Researcher: What catches my eye on this target is a proline at the head of a glycine-rich loop: rigid, nonpolar and exposed. The target is RuvA from Helicobacter typhlonius, a Holliday junction branch migration protein, and the binder is a 71-residue minibinder.
Target sequence: MSMNLIIGLRGITRKIEPMFVELDVGGVIYGVQMSLNATTSLKSQVDSQSHSEVRILCTHIIREDAHLLFGFIEDMERQTFERLIKINGVGPKVALAILSTYTPTHFATIIANKDIDALKKVPGIGPKSAGKIMVDGVVVKYF
Starting binder: RVYRFRLQVEADDEFEIAQKVLQFLRDVAEELADEDDDFVYDFVEVLRQAYEGGLEPLGDNRYELRFEIPQ

A model of the two together, with the target as the first chain:
């Protein structure tokens, strides 16, 4: 797993877009990538409670040419993300695509039922990648 | 090679637009996967294209989105 310098943030949302959030934490503004489902949920929460502080769980990935910050509302989603990116050929973009298509619980059912066709419906996943994810997903955690 | 798409959606906000784009791309990927190699796309990049001028309001909560997906 990559170094996890930032594991959570609490602050005021400055901007909530599909799959991207700007979070103001004491005057430091973080850009956080999240699943479509997570940003939809966050937007709904903030719209009902204007100016309220939000808490986002994070995975901080450091690469030679990038610092990437990924956010989650629920820890199950973060755990699923972190397991997904350990699969060869599954990077953060594919992992977020999976979580934008299916909830963590639904994804666990897909793996348990070996539903390869459901995996192929995810952006960036074709027949070859779906097979790898199914095999690794069964072995690693969701079965 | 580059696939160019034009998609019309009816949506109340940007999140519904994003969801409909996602569903459209899933449908395209399913059809193309049976005929060729994997149809690979970056959904975040597609959304970025829409925000940077690929989205045209048509009135009555309708929009036309244009985006390109390189292979």
């Amino acid at each position: 797993m990559s170094m996890n310098l930032i594991i959570g943030l609490r602050g005021i949302t400055r901007k909530i877009e599909p799959m991207f959030v700007e979070l103001d934490v004491g005057g430091v503004i973080y850009g956080v990538q999240m699943s479509l489902n997570a940003t939809t949920s966050l937007k709904s929460q903030v719209d009902s409670q204007s100016h309220s502080e939000v808490r986002i769980l994070c995975t901080h990935i450091i690469r030679e040419d990038a610092h990437l910050l990924f956010g989650f509302i629920e820890d199950m989603e973060r755990q699923t993300f972190e397991r997904l990116i350990k699969i060869n050929g599954v990077g953060p973009k594919v992992a977020l695509a999976i979580l934008s298509t299916y909830t963590p619980t639904h994804f666990a059912t897909i793996i348990a039922n070996k539903d390869i066709d459901a995996l192929k419906k995810v952006p960036g996943i074709g027949p070859k990648s779906a097979g790898k994810i199914m095999v690794d997903g069964v072995v690693v955690k969701y079965f | 090679r580059v696939y160019r798409f034009r998609l019309q959606v009816e949506a109340d906000d940007e999140f519904e637009i994003a969801q409909k784009v996602l569903q459209f791309l899933r449908d395209v990927a399913e059809e193309l996967a049976d005929e060729d190699d994997d149809f690979v796309y970056d959904f975040v990049e597609v959304l970025r294209q829409a925000y940077e001028g690929g989205l045209e309001p048509l009135g009555d909560n309708r929009y036309e989105l244009r985006f390109e997906i390189p292979q």

Modeller: That proline is Pro123. Around it lie a nonpolar patch with Met19 and Pro18, and several lysines, including Lys93, Lys121 and Lys128. The binder covers this site with two helices and the loop between them. Structures and outcomes here are all computed: each verdict condenses a prediction model's view of the interface, not a laboratory measurement. Whether any design really binds is unknown.

Researcher: Round 1 is p.Phe15Tyr, in binder helix 1. Phe15 packs against target Ile16, Glu17, Pro18, Thr39, Thr40 and Lys43. What is the binding consequence?

Modeller: Reduced binding, by prediction, so the starting design remains the reference. Tyr15 isn't placed with confidence. Its ring is nearly the same, so the added polar hydroxyl is the likely problem.

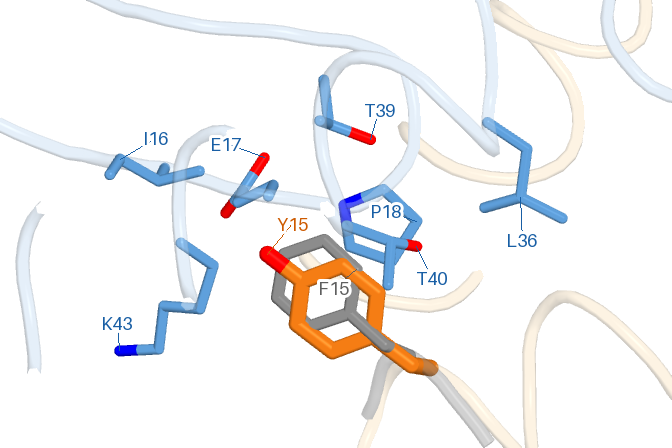
Round 1, p.Phe15Tyr: old side chain gray, new one orange, and target Ile16, Glu17, Pro18, Leu36, Thr39, Thr40 and Lys43 blue. Each close-up shows one of several predicted models, with close polar atoms joined by dashes; some don't hold up in repeat predictions, and the text doesn't count them.

Researcher: Round 2 is p.Glu14Arg, one position earlier in helix 1, where Glu14 rests on target Pro18. Does it strengthen, weaken or preserve binding?

Modeller: Preserves it, by this estimate, and the reference stands. Arg14 still touches Pro18 and gains a salt bridge with target Glu17, while binder Leu22 loses its contact with Ser100. The gain and the loss may offset each other.

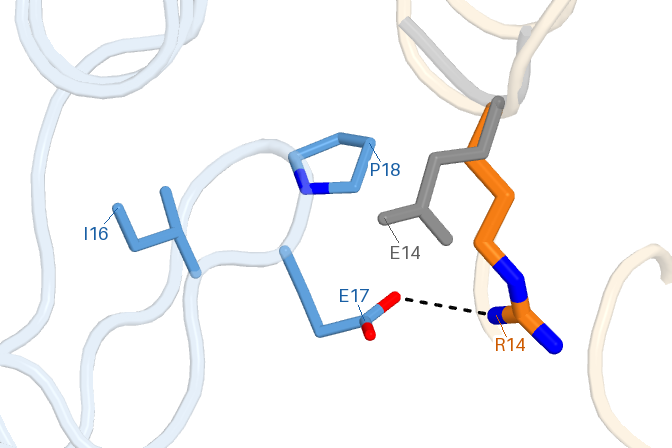
Round 2, p.Glu14Arg, with target Ile16, Glu17 and Pro18.

Researcher: Round 3 is p.Arg26His, further along helix 1. Arg26 lies against target Thr101, Lys121 and Pro123. Is losing it bad news for binding?

Modeller: No, the prediction is neutral, and the reference is unchanged. His26 keeps those three contacts, adds Val122, and hydrogen-bonds to Thr101 and to the backbone of Lys121. Histidine is also polar and able to hydrogen-bond, which may be why it substitutes well.

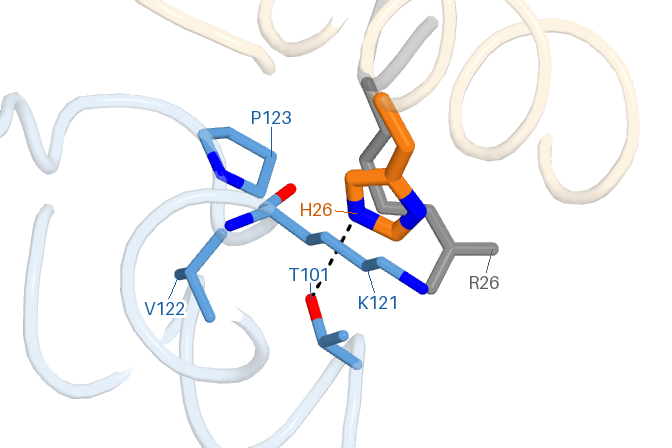
Round 3, p.Arg26His, with target Thr101, Lys121, Val122 and Pro123.

Researcher: Round 4 is p.Leu47Ala, in helix 2. Leu47 packs against target Met19. What is the consequence?

Modeller: Unaltered binding, as predicted; the reference stays. Ala47 has no confidently modelled position. Binder Phe43 and Val44 also cover Met19 in the reference, which may explain why a smaller side chain is tolerated.

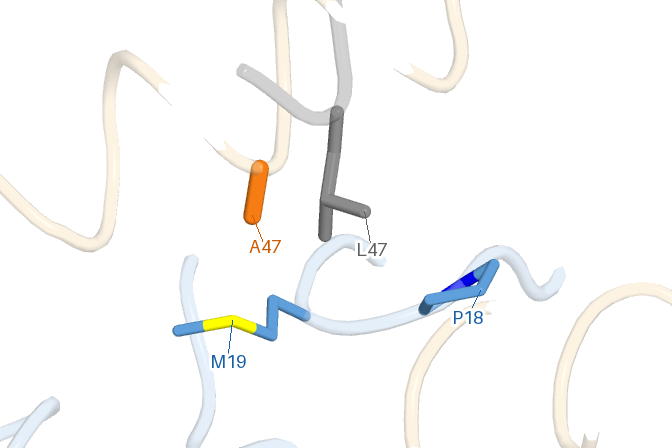
Round 4, p.Leu47Ala, with target Pro18 and Met19.

Researcher: Round 5 is p.Val40Asn, in the loop between the helices. Val40 has no lasting contact with the target. Stronger, weaker or the same?

Modeller: Strengthens, by this estimate, and by a large margin, so the Asn40 design becomes the reference. The Asn40 side chain hydrogen-bonds to the backbone of target Gly126 and to Ser129. Binder Arg26 also gains contact with Tyr102, including a hydrogen bond, and another bond to the backbone of Lys121, while Asp42 loses its packing on Lys93. A polar side chain probably suits this loop better than valine, which cannot form such bonds.

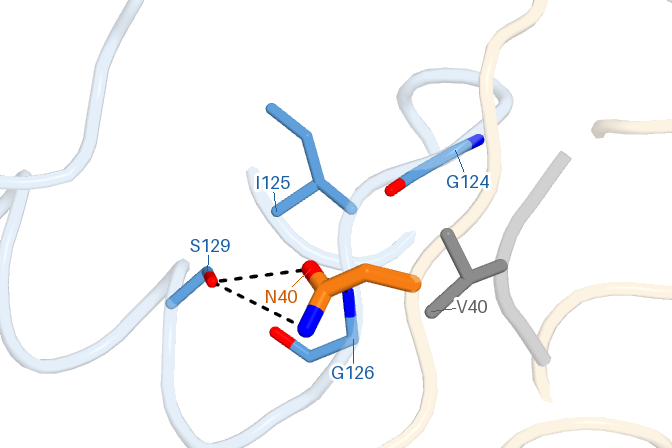
Round 5, p.Val40Asn, with target Gly124, Ile125, Gly126 and Ser129.

Researcher: Round 6 is p.Phe43Lys, in helix 2. In the new reference, Phe43 packs on target Met19, Ala97 and Pro123. Is this one bad news?

Modeller: Yes, predicted binding suffers badly, and the reference holds. Lys43 isn't confidently placed. A charged chain is likely a poor replacement for an aromatic ring among nonpolar neighbours.

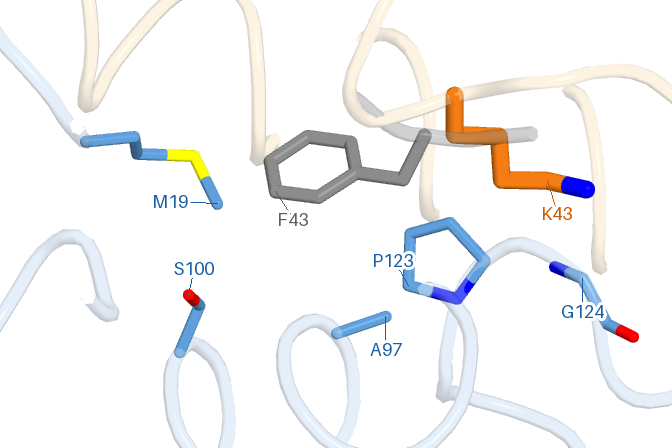
Round 6, p.Phe43Lys, with target Met19, Ala97, Ser100, Pro123 and Gly124.

Researcher: Round 7 is p.Tyr41Thr, in the loop. Tyr41 packs on target Pro123 and Gly124, and both its backbone and its side chain hydrogen-bond to the backbone of Gly124. What follows?

Modeller: Reduced binding, by prediction; the reference is kept. Thr41 retains only the Pro123 contact. Arg26 loses its packing on Tyr102, and the bonds from Phe39 and Asn40 to Gly126 disappear. Threonine is probably too small to replace the tyrosine ring.

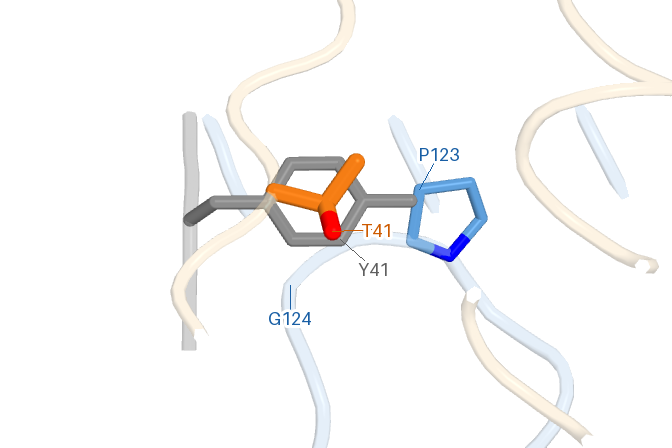
Round 7, p.Tyr41Thr, with target Pro123 and Gly124.

Researcher: Round 8 is p.Asp42Glu, at the end of the loop. Asp42 now makes only marginal contact with target Lys93. Does a longer acid strengthen, weaken or preserve binding?

Modeller: Weakens, by this estimate, so Asp42 stays. Glu42 does pack on Lys93 and forms a salt bridge with it. Elsewhere, though, Arg26 loses its packing on Tyr102 and its bond to the Lys121 backbone, and Ala33 loses Pro127. The local contacts alone would not suggest this result; the losses elsewhere may outweigh them.

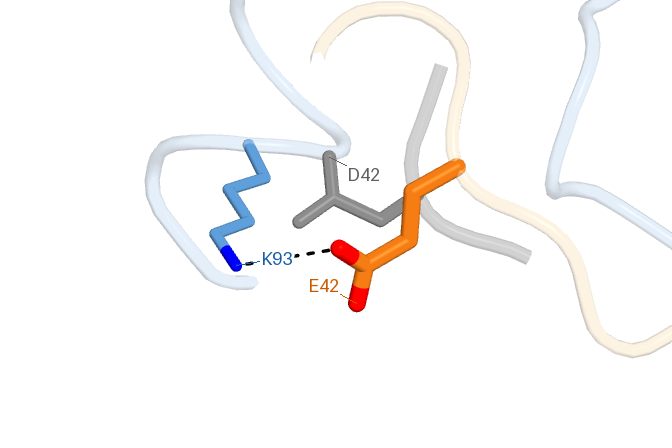
Round 8, p.Asp42Glu, with target Lys93.

Researcher: Round 9 is p.Leu25Val, in helix 1, where Leu25 packs on target Pro123. Is so small a trim bad news?

Modeller: Yes, binding is predicted to fall sharply, and the reference remains. Val25 has no confident placement. It is nonpolar too, so its smaller size is the likelier fault.

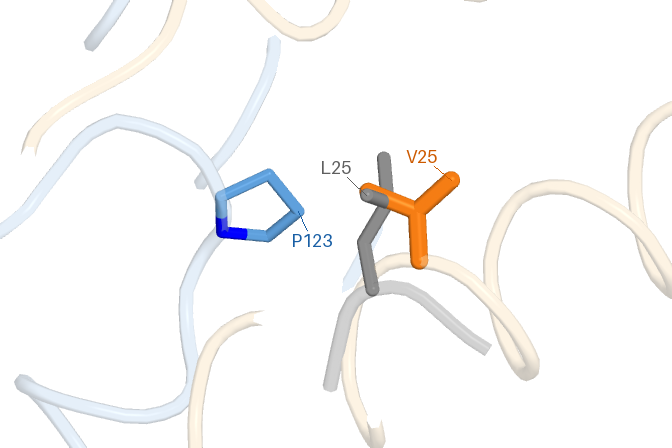
Round 9, p.Leu25Val, with target Pro123.

Researcher: Round 10 is p.Asp36Ser, in the loop, at the fringe of target Pro127. What is the consequence?

Modeller: Unaltered binding, by prediction, with no change of reference. Ser36 sits at the same fringe. With so little contact before or after, the side chain probably matters little here.

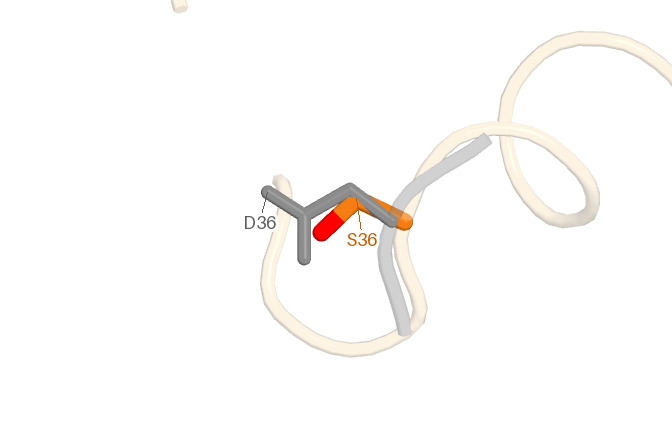
Round 10, p.Asp36Ser, with no target residue close enough to be drawn.

Researcher: Round 11 returns to p.Phe15Tyr, now alongside Asn40. Phe15 has the same six target neighbours, from Ile16 to Lys43. Your estimate?

Modeller: Weakens, by this estimate, and this time by a wide margin; Phe15 stays. Tyr15 again lacks a confident placement. The extra hydroxyl remains the likely cause, though the contacts don't show why the penalty is larger.

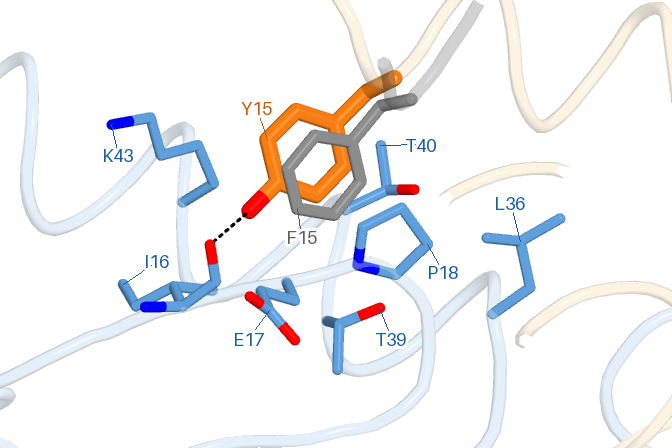
Round 11, p.Phe15Tyr on the Asn40 reference, with target Ile16, Glu17, Pro18, Leu36, Thr39, Thr40 and Lys43.

Researcher: Round 12 is p.Phe43Thr, exchanging the ring over target Met19, Ala97 and Pro123 for a small, uncharged side chain. Bad news?

Modeller: Yes, a large predicted loss, and the reference stands. Thr43 isn't confidently placed either. Since neither lysine nor threonine works, the site seems to need the nonpolar ring itself, not merely an absence of charge.

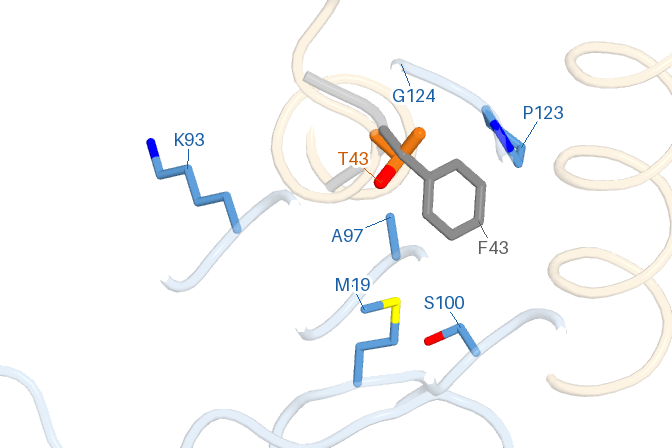
Round 12, p.Phe43Thr, with target Met19, Lys93, Ala97, Ser100, Pro123 and Gly124.

Researcher: Round 13 is p.Leu25Phe, which puts a larger nonpolar side chain where Leu25 meets target Pro123. What is the consequence?

Modeller: Strongly reduced binding, by prediction; Leu25 is retained. Phe25 holds no steady contact with the target, Leu22 loses Ser100, and Arg26 loses Tyr102. With valine and phenylalanine both disfavoured, leucine's intermediate size appears to fit best.

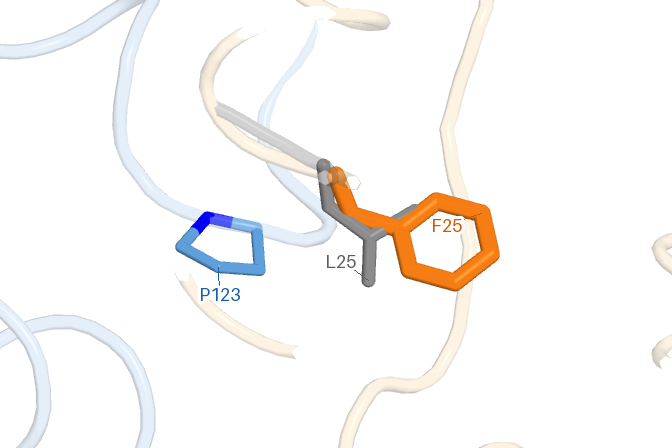
Round 13, p.Leu25Phe, with target Pro123.

Researcher: Round 14 is p.Gln19His, in helix 1. Gln19 only grazes target Leu36. Stronger, weaker or the same?

Modeller: Preserves it, by this estimate, so the reference is unchanged. His19 packs on Leu36 and hydrogen-bonds to Thr40. Those contacts bring no predicted gain, and nothing in the interface explains why.

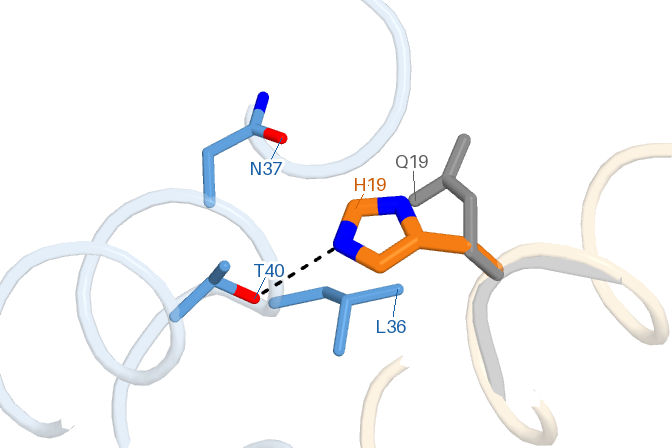
Round 14, p.Gln19His, with target Leu36, Asn37 and Thr40.

Researcher: Round 15 is p.Phe39Tyr, in the loop. Phe39 shares a backbone-to-backbone hydrogen bond with target Gly126. Is a hydroxyl bad news here?

Modeller: No, good news: predicted binding rises, and the design with Tyr39 and Asn40 becomes the reference. Tyr39 keeps the backbone bond and now packs on Ile125, Gly126 and Pro127. Asp42 regains Lys93, but Asn40 loses its bonds to Gly126 and Ser129. The broader contact from Tyr39 may outweigh that loss.

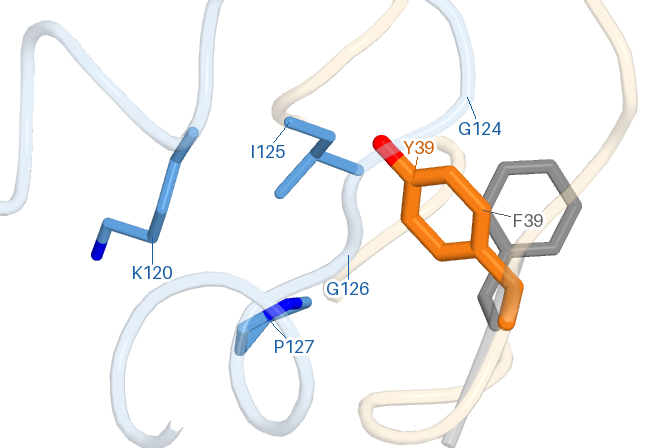
Round 15, p.Phe39Tyr, with target Lys120, Gly124, Ile125, Gly126 and Pro127.

Researcher: Round 16 repeats p.Leu25Val on this updated reference. Leu25 still packs on target Pro123. What is the consequence?

Modeller: Strongly reduced binding, by prediction, and the reference holds. Val25 again has no confident placement, which fits the idea that it is too small here.

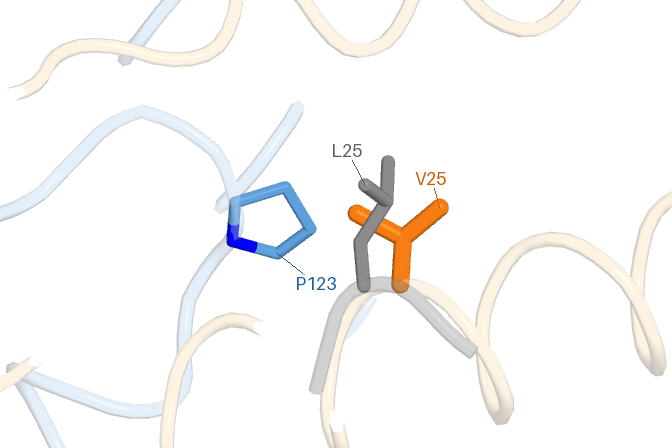
Round 16, p.Leu25Val on the Tyr39 and Asn40 reference, with target Pro123.

Researcher: Round 17 is p.Tyr51Phe, in helix 2, where Tyr51 packs on target Pro18. Your estimate?

Modeller: Strengthens, by this estimate, so Phe51 joins Tyr39 and Asn40 in the reference. Phe51 packs on Pro18 just as the tyrosine does, so the contact list doesn't account for the gain. Removing a polar hydroxyl beside a nonpolar proline may help.

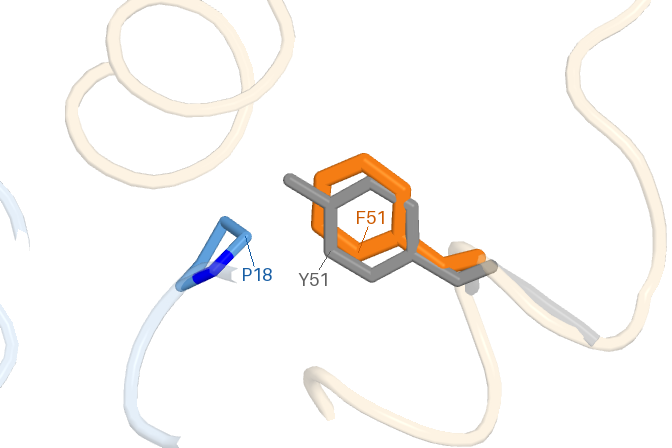
Round 17, p.Tyr51Phe, with target Pro18.

Researcher: Round 18 is p.Leu22Asn, in helix 1. Leu22 packs on target Ser100. Is a polar side chain bad news?

Modeller: Yes, predicted binding suffers, and Leu22 stays. Asn22 hydrogen-bonds to Thr101 and touches Pro123, while Asp38 and Asp42 gain salt bridges with Lys128 and Lys93. However, Arg26 loses its bonds to Tyr102 and the Lys121 backbone, plus its packing on Lys121. That disruption may outweigh the new polar contacts.

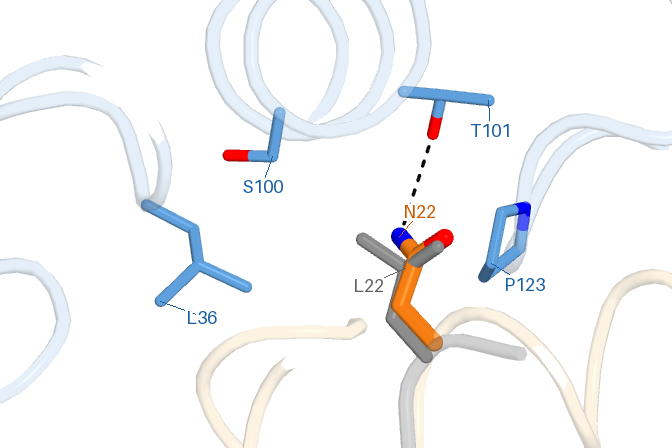
Round 18, p.Leu22Asn, with target Leu36, Ser100, Thr101 and Pro123.

Researcher: Round 19 is p.Asp38Gln, in the loop, where Asp38 packs on target Lys128. What is the consequence?

Modeller: Strongly reduced binding, by prediction; the reference is kept. Gln38 has no steady contact. Arg26 loses Pro123 and its bond to the Lys121 backbone, and Asp37 loses its backbone bond with Lys128. Giving up a negative charge beside a lysine is a plausible cause.

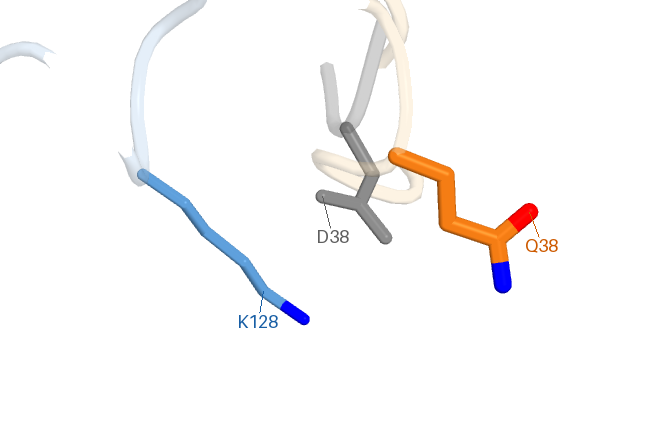
Round 19, p.Asp38Gln, with target Lys128.

Researcher: Which design is the overall best?

Modeller: The reference from round 17, carrying p.Val40Asn, p.Phe39Tyr and p.Tyr51Phe. It is predicted to bind far better than the starting design.
Final binder: RVYRFRLQVEADDEFEIAQKVLQFLRDVAEELADEDDDYNYDFVEVLRQAFEGGLEPLGDNRYELRFEIPQ

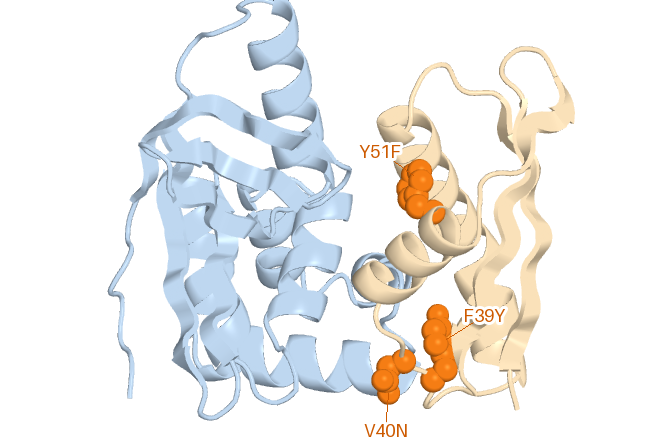
The whole final complex, target pale blue and binder pale orange, with the side chains that differ from the start as orange spheres.

Researcher: What does this target want from a binder?

Modeller: The predictions favor nonpolar side chains of specific sizes on the helices. Phe15 covers the Pro18 and Thr40 region, and Phe43 covers Met19, Ala97 and Pro123. Leu25 suits Pro123 better than a smaller or larger side chain, and Leu22 is preferred to asparagine. Phe51 is favored over tyrosine against Pro18.

The connecting loop wants a different mix. Tyr39 and Tyr41 lie along the target's Pro123 to Pro127 stretch, with Asp38 and Asp42 near Lys128 and Lys93. Asn40 brings a large predicted gain over valine, but its direct bonds are absent from the final model, so how it helps there is uncertain.

Avoid a hydroxyl on Phe15, polar replacements for Phe43, and resizing Leu25. Don't judge a mutation by its new contacts alone: Glu42 and Asn22 both gain some, yet are predicted to weaken binding. Positions 14, 19, 26, 36 and 47 each tolerate the one swap tried, which doesn't show that they would tolerate others, or several together.